Scientist: A lone phenylalanine sits among the many charged side chains at our site on a DUF86 domain-containing protein from Acidobacteriota. What should a minibinder offer that surface?

The target is: MKSRNDKLFLYDILESCKRIGEYTGGIEENVFKESRMLQDALVRNIEIIGEAAKNLTTEITDANSDLPWKEIMRMRDKIIHHYFRIDLDVVWQTVTFDIPVLEKRVAEIYEGLEDN

The starting binder is: MEFDEEAVNPLNKLLAKAMQSNEPPSDEELKEFYKKMDGKEVNEIVRELRKKLLKKYDELRENNEDNKEEARKVARMLFFNMFLLLYFSEDDE

Predicted starting complex, target first:
């Protein structure tokens, strides 16, 4: 309905990606596995990414269909319902590889909107 | 791939379908996939595919300019693969 909020939600995705990078910078996997606070912070930011993606209009998601928007949205649903049972190895792989790749692509989309 | 007789497995079919349709698999399709694995360790199989995709992605990045479109396709496969790992993480118990 309010398609003009897309830039705000893309910004929310980018900020959460940035925080994930800041929290994991210089951290070894074993430190992550021993820190409930870090685990909760990373999972929380993955949640925010999925929630923001749910609020994007089809105008944005159809124009950028090379990203797996619906999988990103469903990731949030799985985390909310079952987050105490999430495999920590999977969370670590997500935050150290997949989130940086996502951030780069979303930044390109966000910058495209500013040029308009 | 001729050495992929074992890899004519449900995972490769699920991935190919997801890449072709631009629609994610439904919960019912994902449950059917899990049944087809017949008690095999889904996470281990998905992680093995992930290793192959990561290697492919790194190779494509080394030849950057000619491979951008293919690298994006592999990156999308990696995202889908990560989604599967998260989706089935509860089933490790």
């Amino acid at each position: 309905m309010k398609s003009r909020n897309d830039k705000l939600f893309l910004y929310d995705i980018l900020e959460s990606c940035k925080r994930i990078g800041e929290y994991t910078g210089g951290i070894e996997e074993n430190v992550f596995k021993e820190s409930r606070m870090l685990q909760d912070a990373l999972v929380r930011n993955i949640e925010i990414i999925g929630e923001a993606a749910k609020n994007l209009t089809t105008e944005i998601t159809d124009a950028n269909s090379d990203l797996p928007w619906k999988e990103i949205m469903r990731m949030r649903d799985k985390i909310i319902h079952h987050y105490f049972r999430i495999d920590l190895d999977v969370v670590w792989q997500t935050v150290t590889f997949d989130i940086p790749v996502l951030e780069k692509r979303v930044a390109e989309i966000y910058e495209g909107l500013e040029d308009n | 791939m001729e050495f992929d007789e074992e890899a004519v497995n449900p995972l490769n079919k699920l991935l190919a379908k997801a890449m072709q349709s631009n629609e994610p698999p439904s919960d019912e399709e994902l449950k059917e996939f899990y049944k087809k694995m017949d008690g095999k360790e889904v996470n281990e199989i998905v992680r093995e595919l992930r290793k192959k995709l990561l290697k492919k992605y790194d190779e494509l990045r080394e030849n950057n300019e000619d491979n951008k479109e293919e690298a994006r396709k592999v990156a999308r496969m990696l995202f889908f693969n990560m989604f599967l790992l998260l989706y089935f993480s509860e089933d490790d118990e």

Colleague: All the structures and binding effects here are computed, so experiments could tell a different story. Each candidate is compared with the reference, the best design so far. Swapped residues are the binder's, and the partners they touch are the target's.

Scientist: Take Glu23 to Asp, Leu54 to Lys, Leu86 to Tyr and Glu90 to Pro. Initially Glu23 pairs with Lys70, Leu54 touches Phe97, Leu86 meets Met75 and Val90, and Glu90 holds Lys78 and His82. What happens?

Colleague: Predicted affinity rises, making this the reference. Tyr86, on the binder's fourth helix, adds Ile79 and Ile86 and hydrogen-bonds to Thr94. Asp23 keeps the salt bridge, Lys54 adds Val101, and Pro90 lets go. Tyrosine plausibly suits a greasy patch with a polar edge, though no swap is isolated.

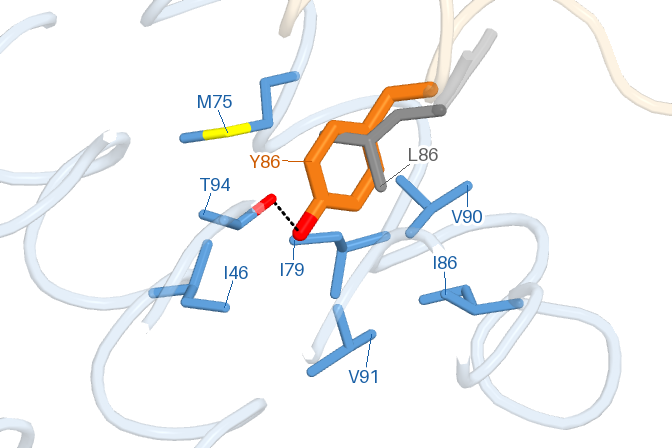
Leu86 to Tyr, old side chain gray and new orange, with target residues including Met75, Ile79, Ile86, Val90 and Thr94 in blue. Here and below, any dashes link polar atoms that lie close in one sampled model; a bond that most other predictions lack is treated as absent in the text.

Scientist: Binder Arg72, on the fourth helix, lies against Asp66 and the similarly charged Arg105, and pairs with Glu108. What about Arg72 to Phe?

Colleague: Predicted affinity is about level, so the reference stays. The ring keeps both packing partners without the salt bridge. Relief from repulsion may offset that loss.

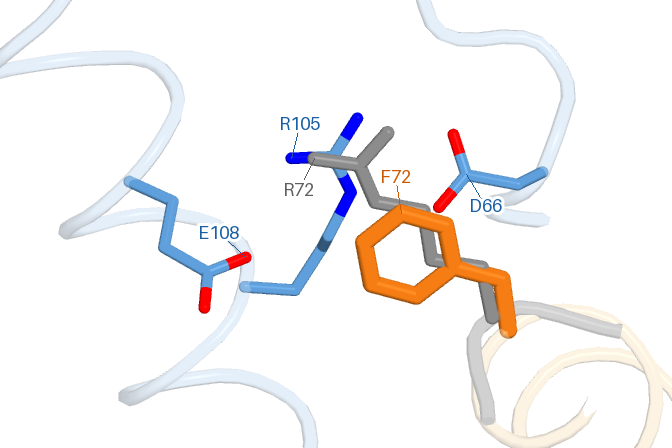
Arg72 to Phe beside target Asp66, Arg105 and Glu108.

Scientist: And Arg47 to Phe, on the third helix, where arginine pairs with Asp87?

Colleague: That is computed to be favorable and carries forward. Phe47 rests against Asp89, Val90 and Gln93. Covering this surface is probably worth more than the salt bridge.

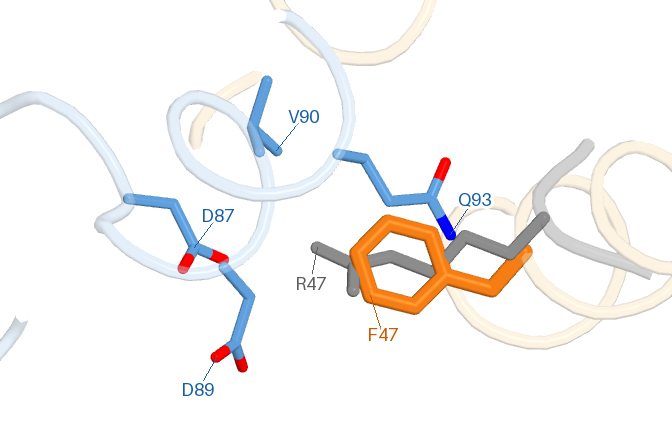
Arg47 to Phe near target Asp87, Asp89, Val90 and Gln93.

Scientist: Consider Arg61 to Glu, Arg72 to Tyr, Asp91 to Leu and Asp92 to Glu. Arg61 adjoins Lys104, and Arg72 meets Arg105 and Glu108. In the binder's tail, Asp91 has no stable partner and Asp92 grazes Arg85.

Colleague: Predicted affinity hardly moves, and none is kept. Glu61 pairs with Lys104, while Tyr72 lies against Asp66 and Arg105 and hydrogen-bonds to Glu108. Both tail residues are free. These contacts don't explain the lack of gain.

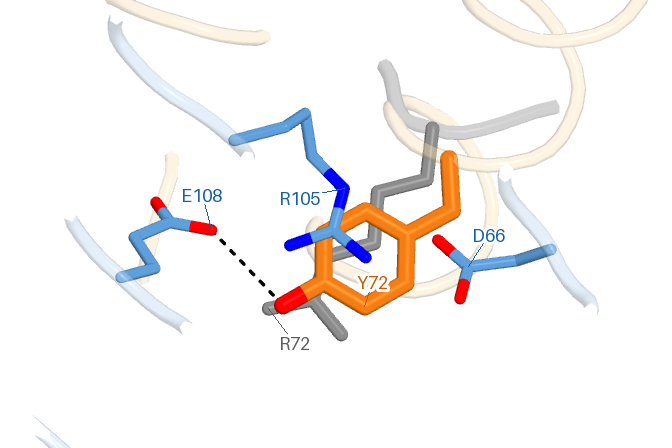
Arg72 to Tyr with target Asp66, Arg105 and Glu108.

Scientist: What of Lys68 to Tyr, Phe83 to His, Tyr87 to Glu and Asp91 to Val? Lys68 pairs with Glu108, Phe83 touches Glu71, Tyr87 brushes Arg74, and Asp91 is free.

Colleague: Predicted affinity falls, so the reference holds. Tyr68 hydrogen-bonds to Glu108, His83 and Glu87 engage Arg74, and Val91 reaches Arg85. But binder Arg72 trades its hold on Arg105 and Glu108 for Asp66, and binder Pro24 leaves Arg74. The new contacts may displace better ones.

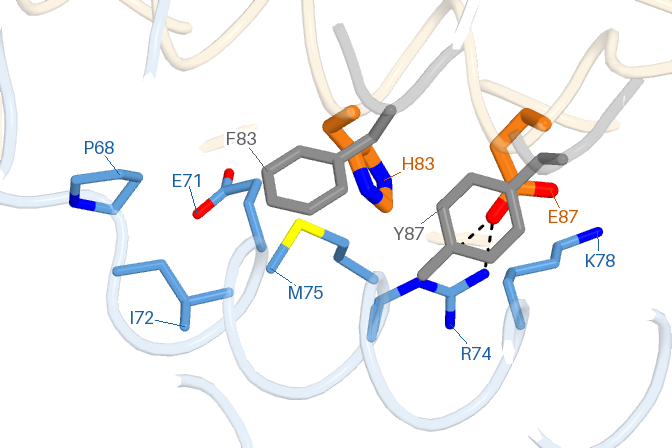
Phe83 to His and Tyr87 to Glu near target Glu71, Arg74 and Lys78.

Scientist: How about Asp23 to Glu, Arg61 to Glu and Phe83 to Gly? The old residues meet Lys70, Lys104 and Glu71, respectively.

Colleague: The set is computed to be favorable and becomes the reference. Glu23 retains Lys70, Glu61 turns repulsion from Lys104 into attraction, and Gly83 only skims Glu71 and Arg74. Binder Arg76 gains a salt bridge to Glu71. Removing the ring may let neighbors settle; Glu61 may contribute, though its earlier combination brings no gain.

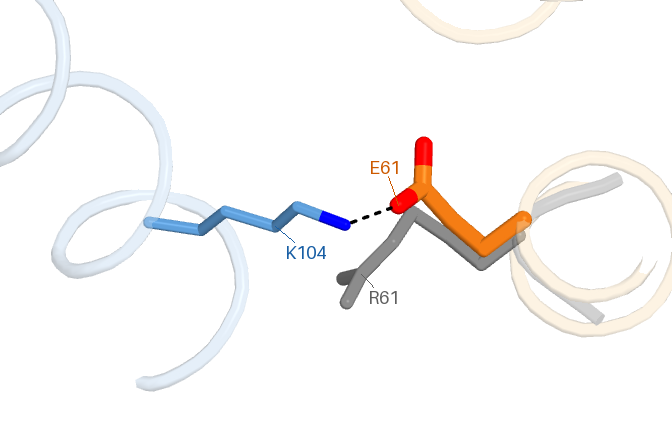
Arg61 to Glu opposite target Lys104.

Scientist: Now Arg76 to Lys, Phe79 to Met, Met82 to Leu and Glu93 to Gln. Along the fourth helix, Arg76 contacts Ser65, Asp66 and Glu71; Phe79 touches Pro68, Asp98, Val101 and Leu102; and Met82 meets Pro68, Glu71 and Asp98. Terminal Glu93 is free.

Colleague: Predicted affinity rises, and all four stay. Lys76 exchanges Glu71 for Pro68, Met79 fits against Leu67, Pro68, Val101 and Leu102, and Leu82 meets Thr94 and Asp98. Binder Gln93 remains free. Flexible methionine may follow this nonpolar surface better, but the credit is shared.

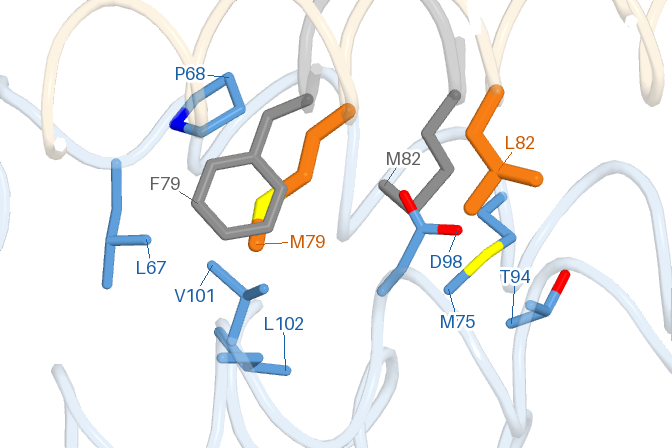
Phe79 to Met and Met82 to Leu among target Leu67, Pro68, Thr94, Asp98, Val101 and Leu102.

Scientist: What does Arg72 to Lys do? The arginine currently pairs with Asp66 and Glu108 and lies along Arg105.

Colleague: It is computed to be unfavorable, so arginine stays. Lysine touches Asp66 but loses both salt bridges and the Arg105 packing, while keeping the repulsion. Since phenylalanine and tyrosine are tolerated, a broad, flat group may matter more than charge.

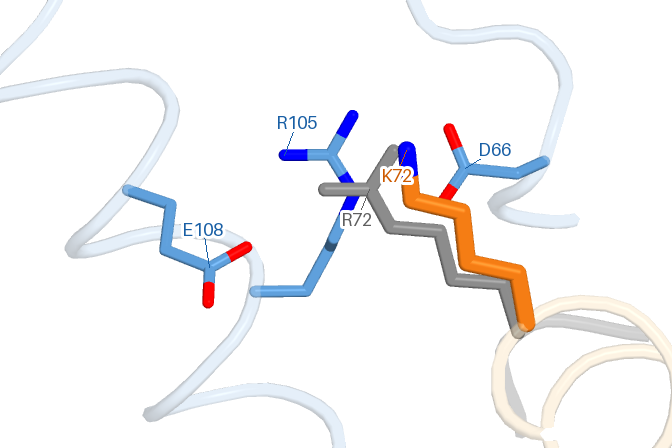
Arg72 to Lys facing target Asp66, Arg105 and Glu108.

Scientist: And Asp58 to Phe, at a third-helix position with no lasting contact?

Colleague: Predicted affinity rises, giving a new reference. Phe58 meets target Phe97, as does binder Tyr57. An aromatic cluster probably shields that ring from water.

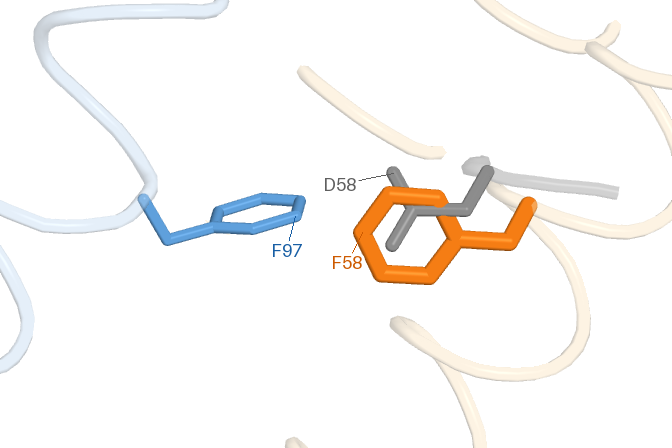
Asp58 to Phe beside target Phe97.

Scientist: In the binder's tail, Phe88 nestles against Lys78, His82, Arg85 and Ile86. What follows from Phe88 to Leu?

Colleague: Predicted affinity falls sharply, and the swap is dropped. Leucine finds no stable partner and the binder shifts. The ring's reach seems to anchor this end.

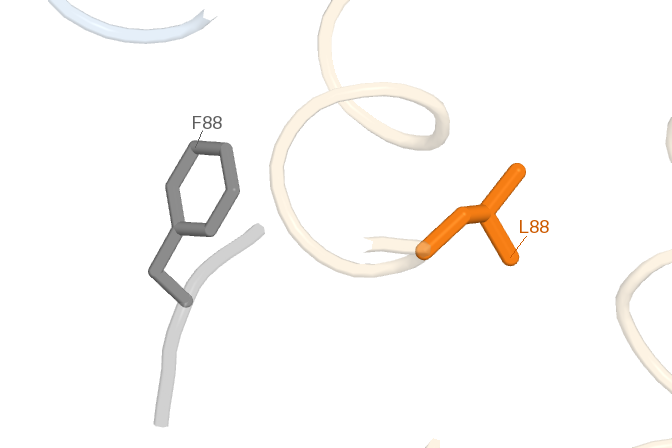
Phe88 to Leu, with the old binder overlaid on the new pose.

Scientist: Try Pro24 to Gln, Arg72 to Gln, Leu78 to Met and Leu85 to Phe. Loop residue Pro24 touches Lys70, Glu71 and Arg74; Arg72 meets Asp66, Arg105 and Glu108; Leu78 touches Phe97; and Leu85 touches Val90.

Colleague: This candidate is computed to be unfavorable and is set aside. The binder moves, with Gln24 meeting target Ser65 through Pro68 and Gln72 disengaged. Met78 adds Val101, and Phe85 keeps Val90. The displaced loop or the missing arginine could be responsible.

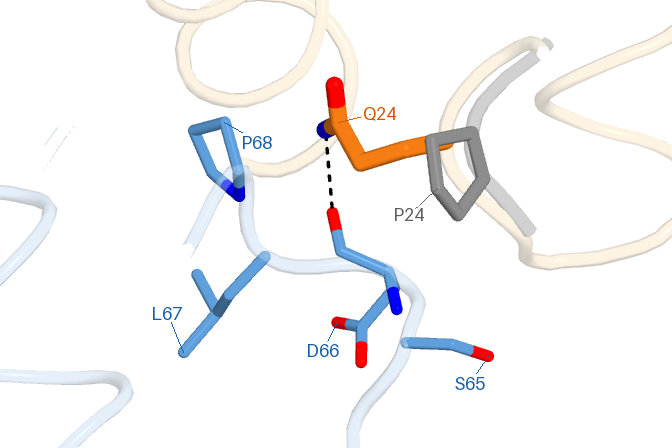
Pro24 to Gln near target Ser65 through Pro68, with the old binder overlaid on the new pose.

Scientist: What about Lys54 to Phe, Lys76 to Ser, Tyr86 to Val and Gln93 to Trp? Lys54 meets target Gln93 and Phe97; Lys76 meets Ser65, Asp66 and Pro68; Tyr86 fills the patch around Met75; and binder Gln93 grazes Arg85.

Colleague: Predicted affinity falls steeply, leaving the reference in place. In a shifted pose, Phe54 touches Phe97, Pro100 and Val101, Ser76 bonds to Asp66's backbone, and Trp93 is free. Val86 retains only Lys78 and Val90. Losing tyrosine's reach is a likely cause, though not isolated.

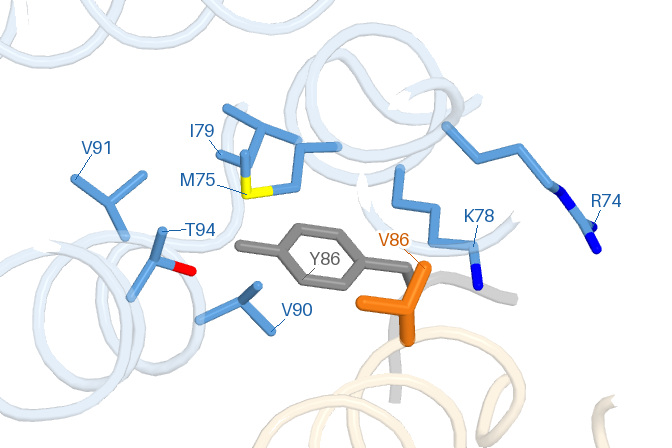
Tyr86 to Val amid target Met75, Lys78, Ile79, Val90 and Thr94.

Scientist: And Pro25 to Lys? That loop proline brushes Arg74.

Colleague: It is computed to be strongly unfavorable, so proline remains. Lys25 holds nothing, the binder shifts, and its Glu23 loses Lys70. Proline's rigidity may position its neighbors.

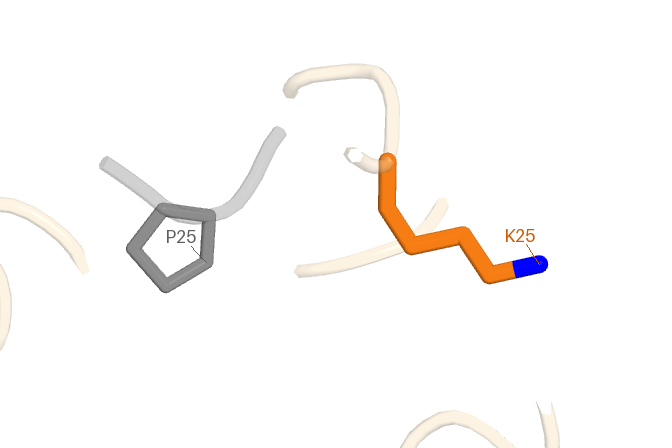
Pro25 to Lys, with the old binder overlaid on the new pose.

Scientist: Take Pro24 to Glu, Phe58 to Tyr and Asp92 to Gln. Pro24 touches Lys70, Glu71 and Arg74, Phe58 meets Phe97, and Asp92 pairs with Arg85.

Colleague: There is a large fall in predicted affinity, and nothing carries forward. Glu24 hydrogen-bonds to the target backbone from Trp69 to Glu71, Tyr58 keeps Phe97, and Gln92 bonds to Lys78. Binder Glu23 again loses Lys70, suggesting a cost to rearranging the loop.

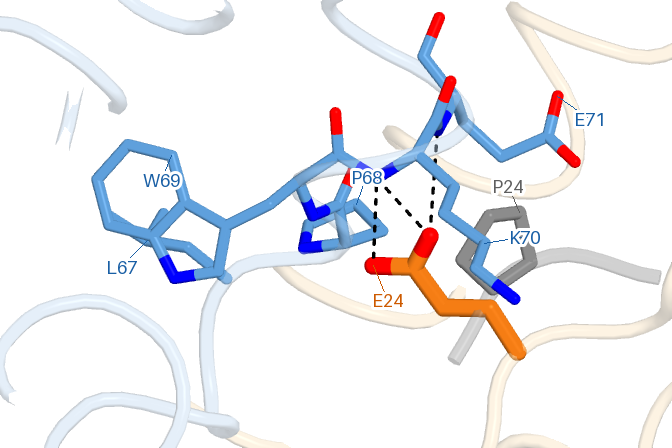
Pro24 to Glu alongside target Leu67 through Glu71.

Scientist: How do Leu30 to Asp, Glu61 to Tyr and Met79 to Asn fare? Leu30, on the second helix, skims Arg74; Glu61 pairs with Lys104; and Met79 now touches Pro68, Ile72 and Met75.

Colleague: They are computed to be highly unfavorable and are discarded. The binder cannot be placed reliably, so its new contacts are unknown. Polar asparagine on a nonpolar patch is one possible cause.

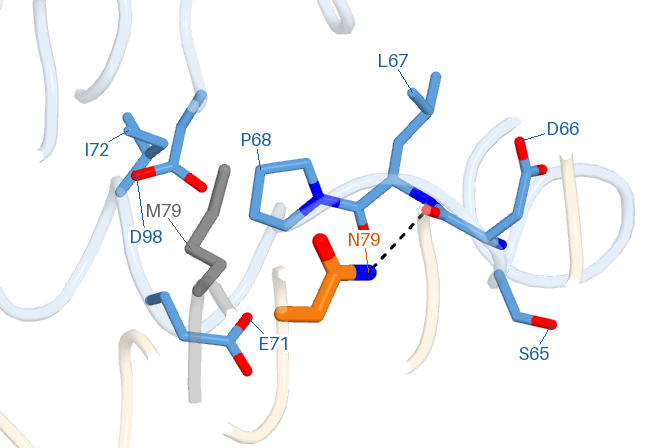
Met79 to Asn with target residues including Pro68, Glu71 and Ile72.

Scientist: And Lys54 to Ala, Phe58 to Glu, Phe88 to Leu and Asp92 to Pro? The first two touch Phe97, Lys54 also bonds to target Gln93, Phe88 occupies the His82 patch, and Asp92 pairs with Arg85.

Colleague: Predicted affinity falls, and the reference stands. Ala54 still touches Phe97, but Glu58 and Pro92 are free, and Leu88 merely grazes Val90 as the binder shifts. Losing two aromatic contacts probably contributes.

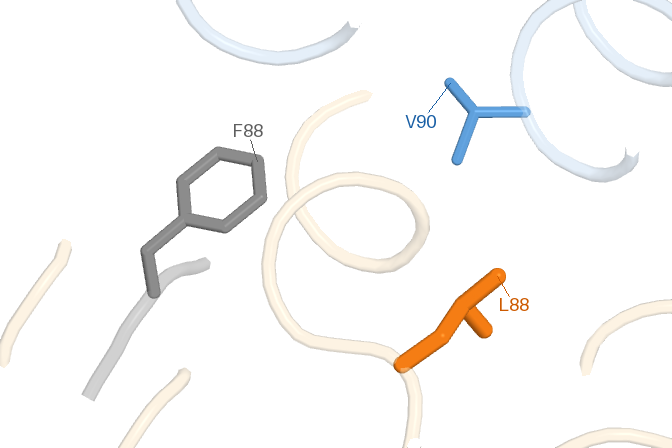
Phe88 to Leu near target Val90, with the old binder overlaid on the new pose.

Scientist: Which design comes out best?

Colleague: The reference reached with Asp58 to Phe, which has a confidently modelled interface and predicted affinity far above the start. Its sequence is: MEFDEEAVNPLNKLLAKAMQSNEPPSDEELKEFYKKMDGKEVNEIVFELRKKLKKKYFELEENNEDNKEEARKVAKMLMFNLGLLYYFSPDDQ

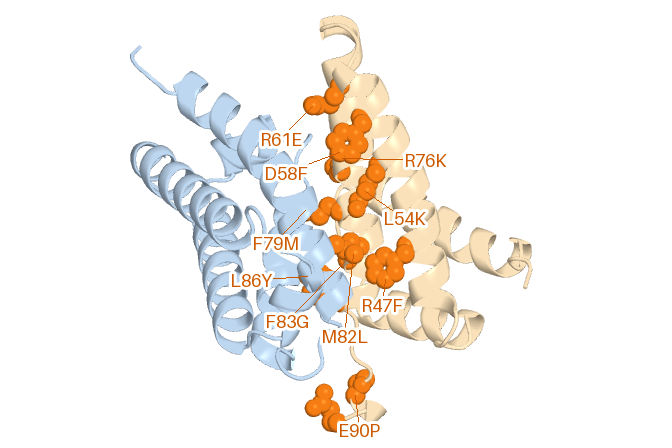
The final complex, with the target pale blue, the binder pale orange and side chains that differ from the start as orange spheres.

Scientist: So what does this target want?

Colleague: The predictions favor aromatic side chains at several binder positions: Phe47 against Asp89 and Gln93, Phe58 against Phe97, and Phe88 by His82, each supported by a single swap. Grouped swaps suggest Tyr86 for its packing and its bond to Thr94, nonpolar Met79 and Leu82, little bulk at 83, and perhaps Glu61 opposite Lys104. Position 72 seems to suit arginine or a ring.

They also favor keeping the binder's Pro24 and Pro25, which appear to hold its Glu23 against target Lys70. They argue against replacing those prolines, shrinking the rings at 86 and 88, putting lysine at 72 or, less certainly, making 79 polar.